Designing a nanobody against a PqqD family protein

Target, a PqqD family protein from a Bdellovibrionales bacterium: MWKQHKDVVTQENKEGAFLLHMQTGVYFGLDEVGKIIWSQLKNSCNTKDIYEFIASSYNIPIHQAKSDTLEFIQHLQENELIVEEL

Starting nanobody, numbered sequentially along its chain: QVQLQESGGGLVQAGDSLRLSCAASGRTISNNVMGWFRQAPGKEREFVAASGLPTFYADSVKGRFTISRNNAKNTVYLQMNSLKPEDTAVYYCVAGEFVPGPFGISFDPFRYWGQGTQVTVSS

Predicted structure:
Amino acid sequence: MWKQHKDVVTQENKEGAFLLHMQTGVYFGLDEVGKIIWSQLKNSCNTKDIYEFIASSYNIPIHQAKSDTLEFIQHLQENELIVEEL
Amino acid sequence: QVQLQESGGGLVQAGDSLRLSCAASGRTISNNVMGWFRQAPGKEREFVAASGLPTFYADSVKGRFTISRNNAKNTVYLQMNSLKPEDTAVYYCVAGEFVPGPFGISFDPFRYWGQGTQVTVSS
Repeated sequence: MWKQHKDVVTQENKEGAFLLHMQTGVYFGLDEVGKIIWSQLKNSCNTKDIYEFIASSYNIPIHQAKSDTLEFIQHLQENELIVEEL
Repeated sequence: QVQLQESGGGLVQAGDSLRLSCAASGRTISNNVMGWFRQAPGKEREFVAASGLPTFYADSVKGRFTISRNNAKNTVYLQMNSLKPEDTAVYYCVAGEFVPGPFGISFDPFRYWGQGTQVTVSS
């Protein structure tokens, strides 16, 4: 289960979002789909629910959605933008 | 490679204003985030402001500092108003680089750093 880090501030616009980790200074830009995933991470989410939602919502093959979601989640974790929750 | 050169630092009195500039040279950086960190003596570096889409400020400087950018000149500015002694620090210009990925683009704001400019605010 993954959740937004408490020290990340978010600014949204129509086409995406920008994240800033106030402690590390990491600055992360999200497109429209990334913004939607990020909003789901306000509450604890597992990776499977995320990529199943993406595949269904955007009519993307499940294997591609899974691969892209795993890479995206890894990038967020590596940059301390999300934390693991039980 | 990108090289960053800060200017505009100096000694001022509390309540004064000061404008820092940071000129970037090398690759075109119009799509990069640029910003400022500062380090007071004996303290860790802290984030001050970043100019990308959107703009961010540290809580300690909100309402007093304004970051702006001239992409044609590859230059970022930090307007510092109502300066306080606790603003005394070396101010570092920083620039990030786009790293594309699925559902977004990550930046590395620590990749390029200037040499710093001293700002001293006396009471």

Every structure and binding outcome here is predicted by computation, and none has been measured.

1. Problem: What do the binder swaps L53->F and P54->V do in CDR2? Solution: The pair scores above the start and becomes the working design. The start has no reliable binding pose, but now F53 rests on target F18, V54 meets target Q11, F18 and Y27, and both backbones hydrogen-bond to Y27. Hydrophobic side chains plausibly suit these aromatic strands, though neither swap can be credited alone.

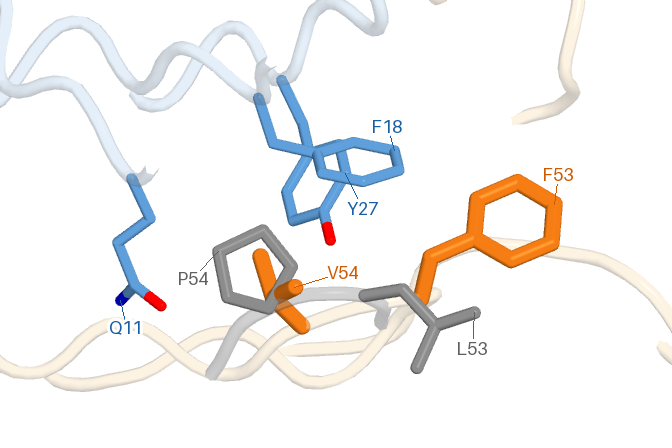
L53->F and P54->V beside target Q11, F18 and Y27, with old side chains gray, new ones orange and target residues blue. Each close-up shows one of several predicted models, with close polar atoms joined by dashes; some don't hold up in repeat predictions, and the text doesn't count them.

2. Problem: How does V54->I fare alongside G101->L in CDR3? Solution: This step is expected to reduce affinity. V54 has its partners on the target's strands and G101 has no steady contact, but the variant cannot be placed reliably. Extra bulk at either position could be responsible.

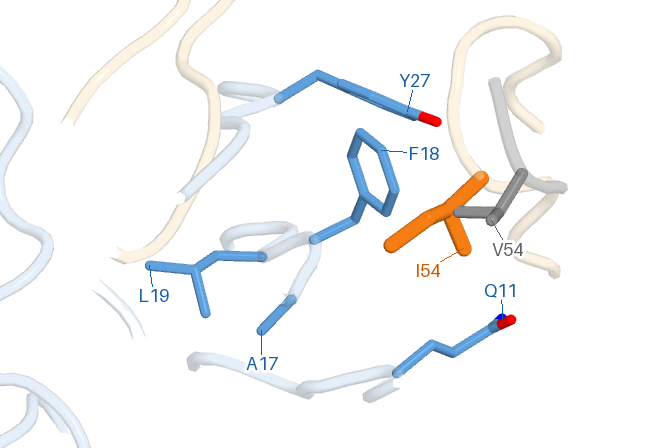
V54->I, overlaid on the earlier pose, near target Q11, F18 and Y27.

3. Problem: What follows from P102->S in CDR3? Solution: It scores below the working design. Proline lies against the target helix at D68, E71 and F72. Serine keeps D68 and hydrogen-bonds to E71 but loses F72, suggesting that the ring's nonpolar packing is worth more than the new bond.

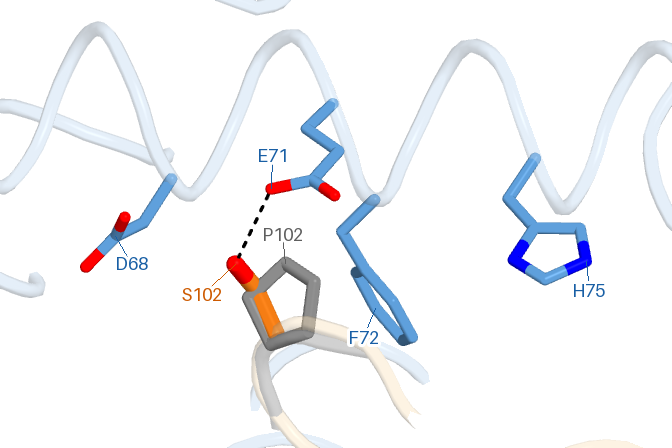
P102->S with target D68, E71, F72 and H75.

4. Problem: What about G101->V on its own? Solution: Predicted affinity is enhanced, and the swap is kept. Where glycine has no stable partner, valine reaches target F28 and H75. Its compact hydrophobic side chain probably fills a gap between strand and helix.

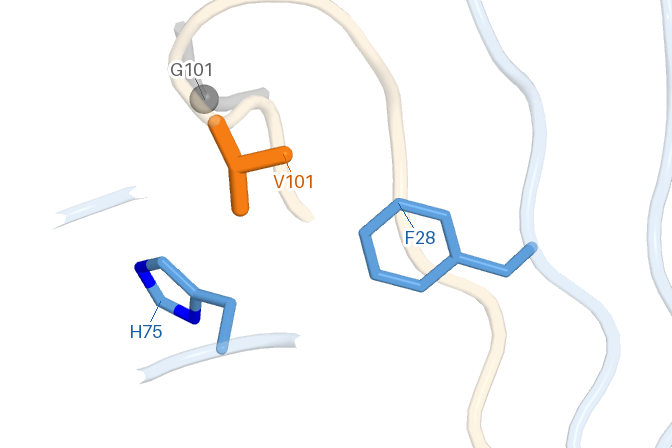
G101->V with target F28 and H75.

5. Problem: How does CDR2 respond to D59->G? Solution: The variant scores below the working design. Both residues merely graze target M22, so the contacts do not explain the drop.

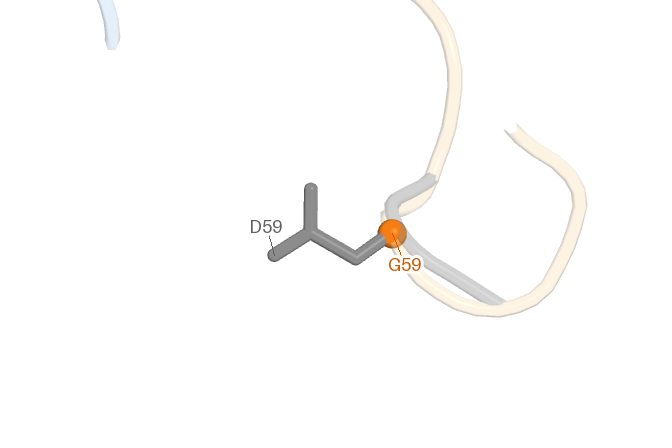
D59->G, with no target residue close enough to draw.

6. Problem: What does S106->L do in CDR3? Solution: It is expected to enhance affinity and joins the working design. Leucine retains serine's contact with target F28 and extends to N79, while binder F103 gains target G34. The larger nonpolar side chain may seat the loop more snugly between strand and helix.

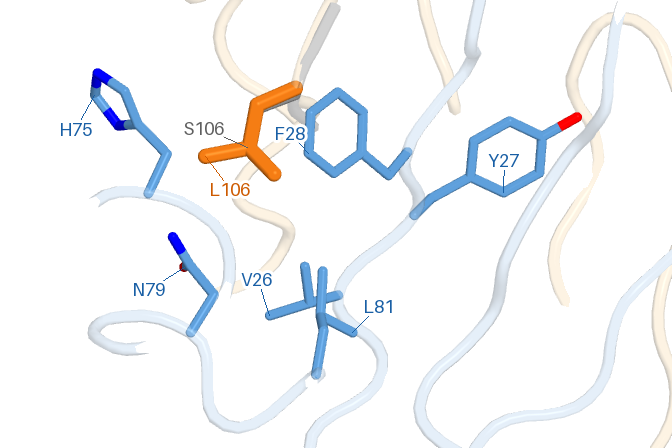
S106->L near target F28, H75 and N79.

7. Problem: What happens with G52->R in CDR2? Solution: The result scores far below the working design. Like glycine, arginine only brushes target Y27, while the contact with target G25 passes from binder P109 to F110. Accommodating a long, charged side chain may disturb neighboring CDR3.

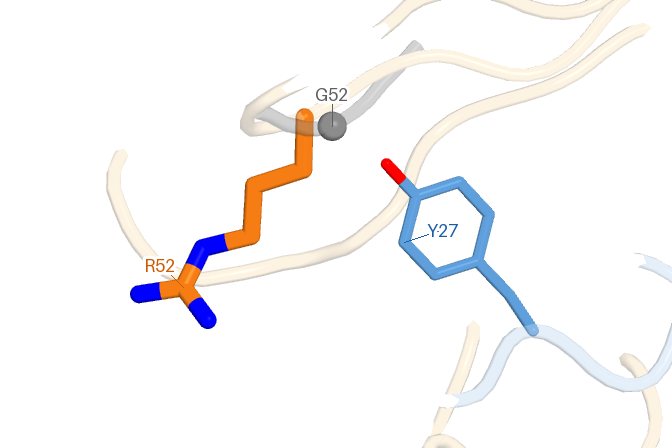
G52->R beside target Y27.

8. Problem: How does L106->R compare? Solution: Predicted affinity is sharply reduced. Arginine holds target F28 but loses N79, and binder V101 comes off F28, although binder I105 gains target G29. A charge seems poorly suited to the nonpolar cluster around F28.

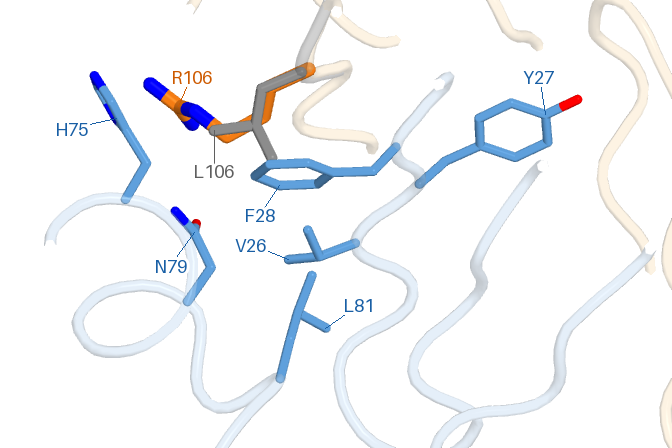
L106->R near target F28, H75 and N79.

9. Problem: What comes of pairing G96->Q with F107->W in CDR3? Solution: Together they score far below the working design. Glutamine adds a hydrogen bond to the backbone of target G25, where glycine has no steady contact. Tryptophan preserves phenylalanine's packing and backbone bond with target Y27. These contacts leave the loss unexplained, and neither swap is isolated.

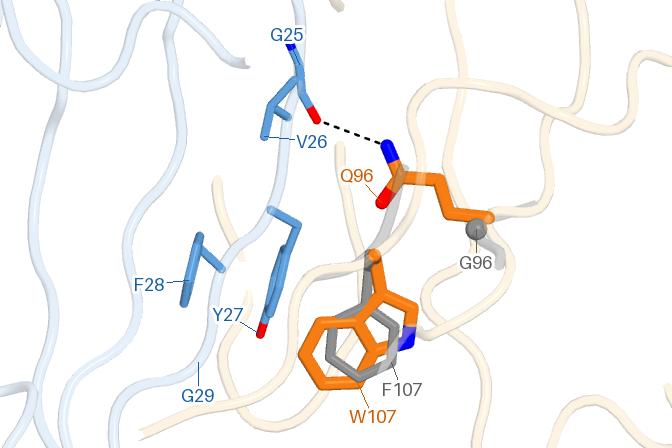
G96->Q and F107->W along target G25 to G29.

10. Problem: And if F107->W accompanies G52->R? Solution: This step also scores below the working design. Arginine now presses against target Y27, which glycine only skims, and position 107 keeps its contacts there. The drop is smaller than with G52->R alone, so it cannot be pinned on tryptophan.

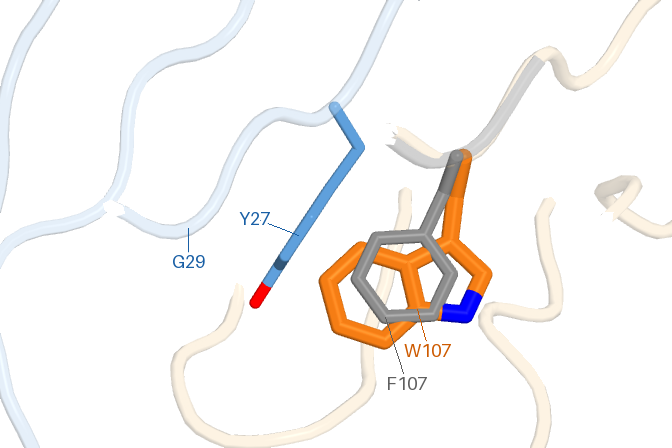
F107->W with target Y27 and G29.

11. Problem: What is the effect of G96->Q with I105->T, both in CDR3? Solution: The pair is expected to reduce affinity. Glutamine makes only glancing contact with target G25 and Y27, and threonine keeps isoleucine's backbone hydrogen bond to target G29. Both swaps add polarity, but the contacts reveal no clear cause.

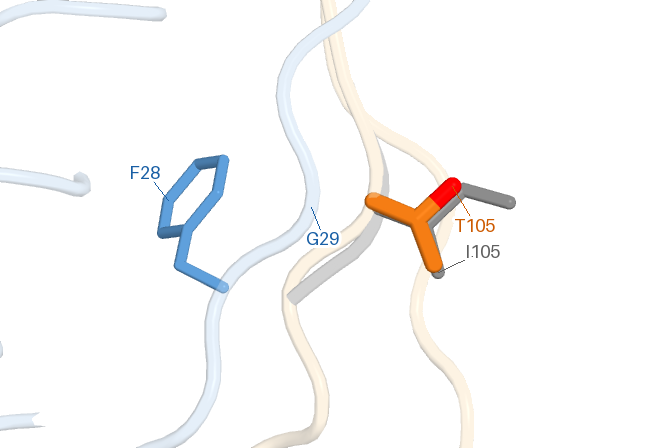
I105->T with target F28 and G29.

12. Problem: Where does F107->I rank? Solution: It scores far below the working design. The packing and backbone bond with target Y27 survive, but binder F103 loses target G34. A flat aromatic ring may support this stretch of CDR3 better than a side chain that branches close to the backbone.

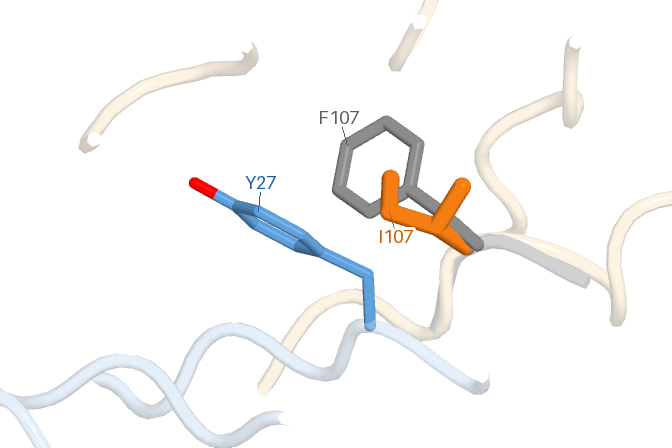
F107->I beside target Y27.

13. Problem: What does V54->I do by itself? Solution: It greatly reduces predicted affinity. Isoleucine keeps valine's contacts with target Q11, F18 and Y27. However, binder T55 loses its backbone hydrogen bond to Q11, and framework F37 leaves target T24. One extra carbon may be enough to shift a tight fit.

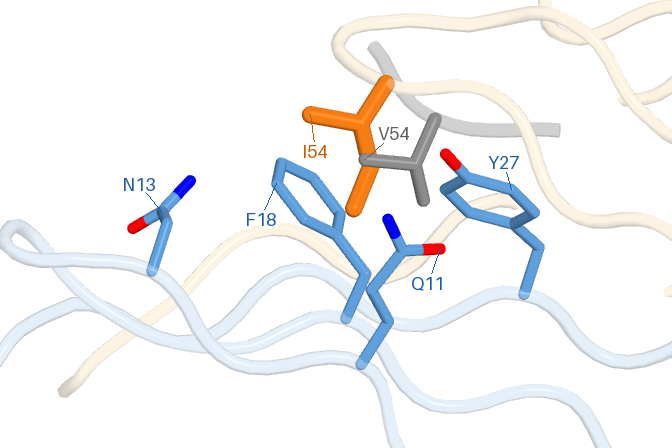
V54->I among target Q11, N13, F18 and Y27.

14. Problem: How do F53->Y in CDR2 and P100->R in CDR3 fare together? Solution: They score above the working design, and both are carried forward. Tyrosine retains the packing against target F18 and the backbone bond to Y27, while neither residue at 100 steadily touches the target. With those contacts unchanged, the gain has no evident cause and could come from either swap.

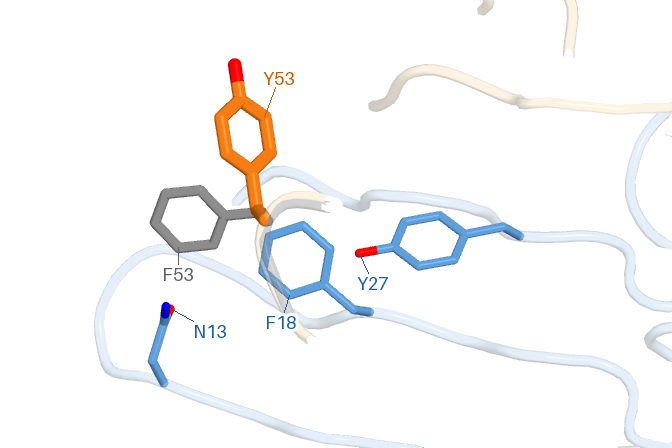
F53->Y with target N13, F18 and Y27.

15. Problem: What results from combining G52->R and I105->T? Solution: A large reduction in affinity is predicted. Arginine makes fuller contact with target Y27 than glycine does, threonine keeps the backbone bond to target G29, and binder F56 gains target T10. The added contacts do not account for the loss, though it agrees with the earlier steps containing R52.

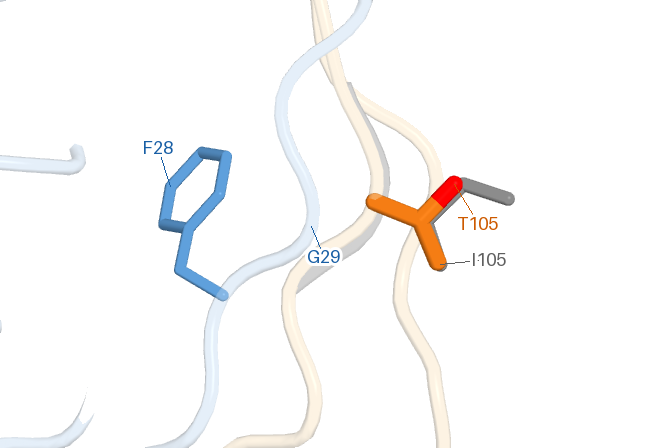
I105->T beside target F28 and G29.

16. Problem: How does the design respond to L106->W? Solution: The variant scores far below the working design. Tryptophan keeps leucine's contacts with target F28 and N79 and adds V26, while binder A50 gains target Y27. The big ring may strain the fit, although the contacts themselves show no penalty.

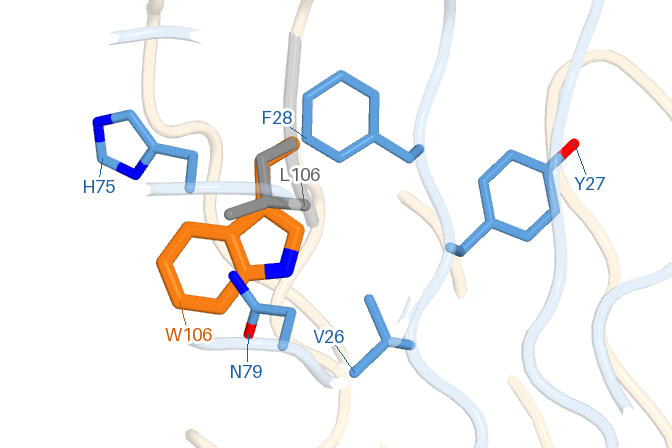
L106->W near target V26, F28 and N79.

17. Problem: What does V101->I change? Solution: It is expected to reduce affinity. Both side chains lie against target F28 and H75, so the contacts offer no explanation. Valine may already fill the available space.

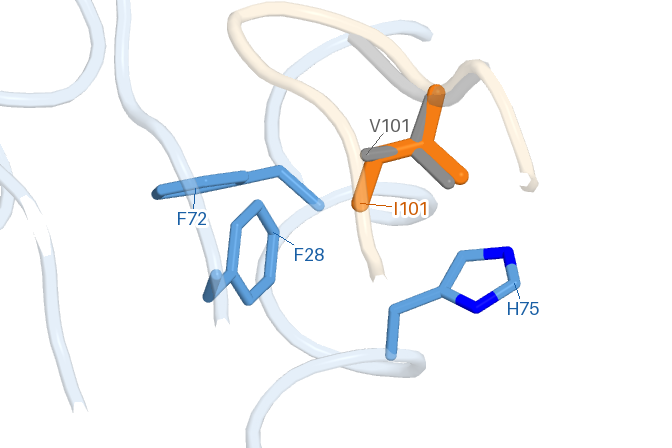
V101->I with target F28, F72 and H75.

18. Problem: What happens with G104->P in CDR3? Solution: This step scores far below the working design. Glycine passes lightly over target F28, G29, L30 and D31, whereas the proline variant has no dependable pose. Proline's rigid ring probably prevents the shape that lets binder F103 and I105 bond to the target's backbone.

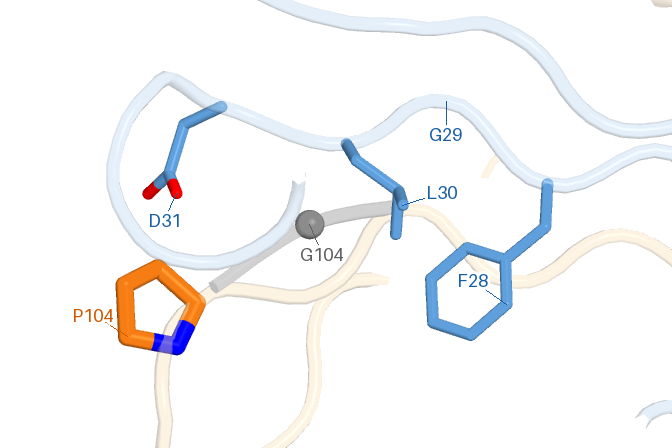
G104->P, overlaid on the earlier pose, near target F28 to D31.

The best design is the working design from step 14. It carries L53->Y, P54->V, P100->R, G101->V and S106->L, scores far above the start and has a confidently predicted interface.

Final sequence: QVQLQESGGGLVQAGDSLRLSCAASGRTISNNVMGWFRQAPGKEREFVAASGYVTFYADSVKGRFTISRNNAKNTVYLQMNSLKPEDTAVYYCVAGEFVRVPFGILFDPFRYWGQGTQVTVSS

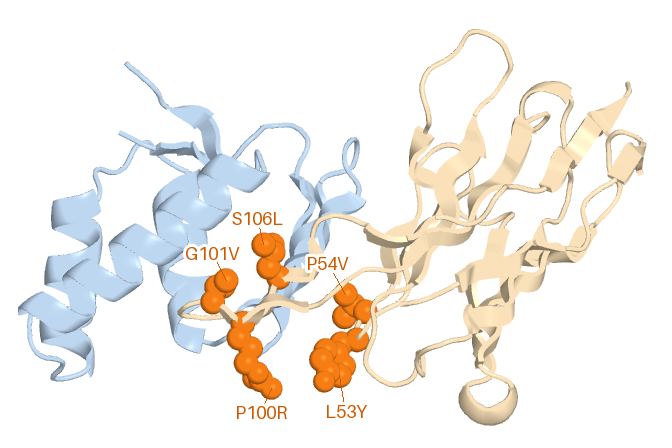
The final complex, with the target pale blue, the binder pale orange and side chains that differ from the start as orange spheres.

The predictions favor a binder that covers the target's aromatic strands and pairs with their backbone. In CDR2, that means an aromatic residue at 53 against target F18, a compact valine at 54, a backbone bond from T55 to target Q11, and F56 spread across the strands. In CDR3, binder F103, I105 and F107 form backbone hydrogen bonds with target D31, G29 and Y27, respectively. The ring of F103 nestles among the target's helices, proline is preferred to serine at 102, and phenylalanine to isoleucine at 107. Around target F28, moderately sized hydrophobic side chains do best: valine at binder 101 and leucine at 106.

The predictions disfavor isoleucine in place of the valines at 54 and 101, arginine or tryptophan at 106, arginine in place of G52, and proline in place of G104. Added contacts often accompany lower predicted affinity, so this target appears to want side chains sized to fit while leaving the backbone pairing undisturbed.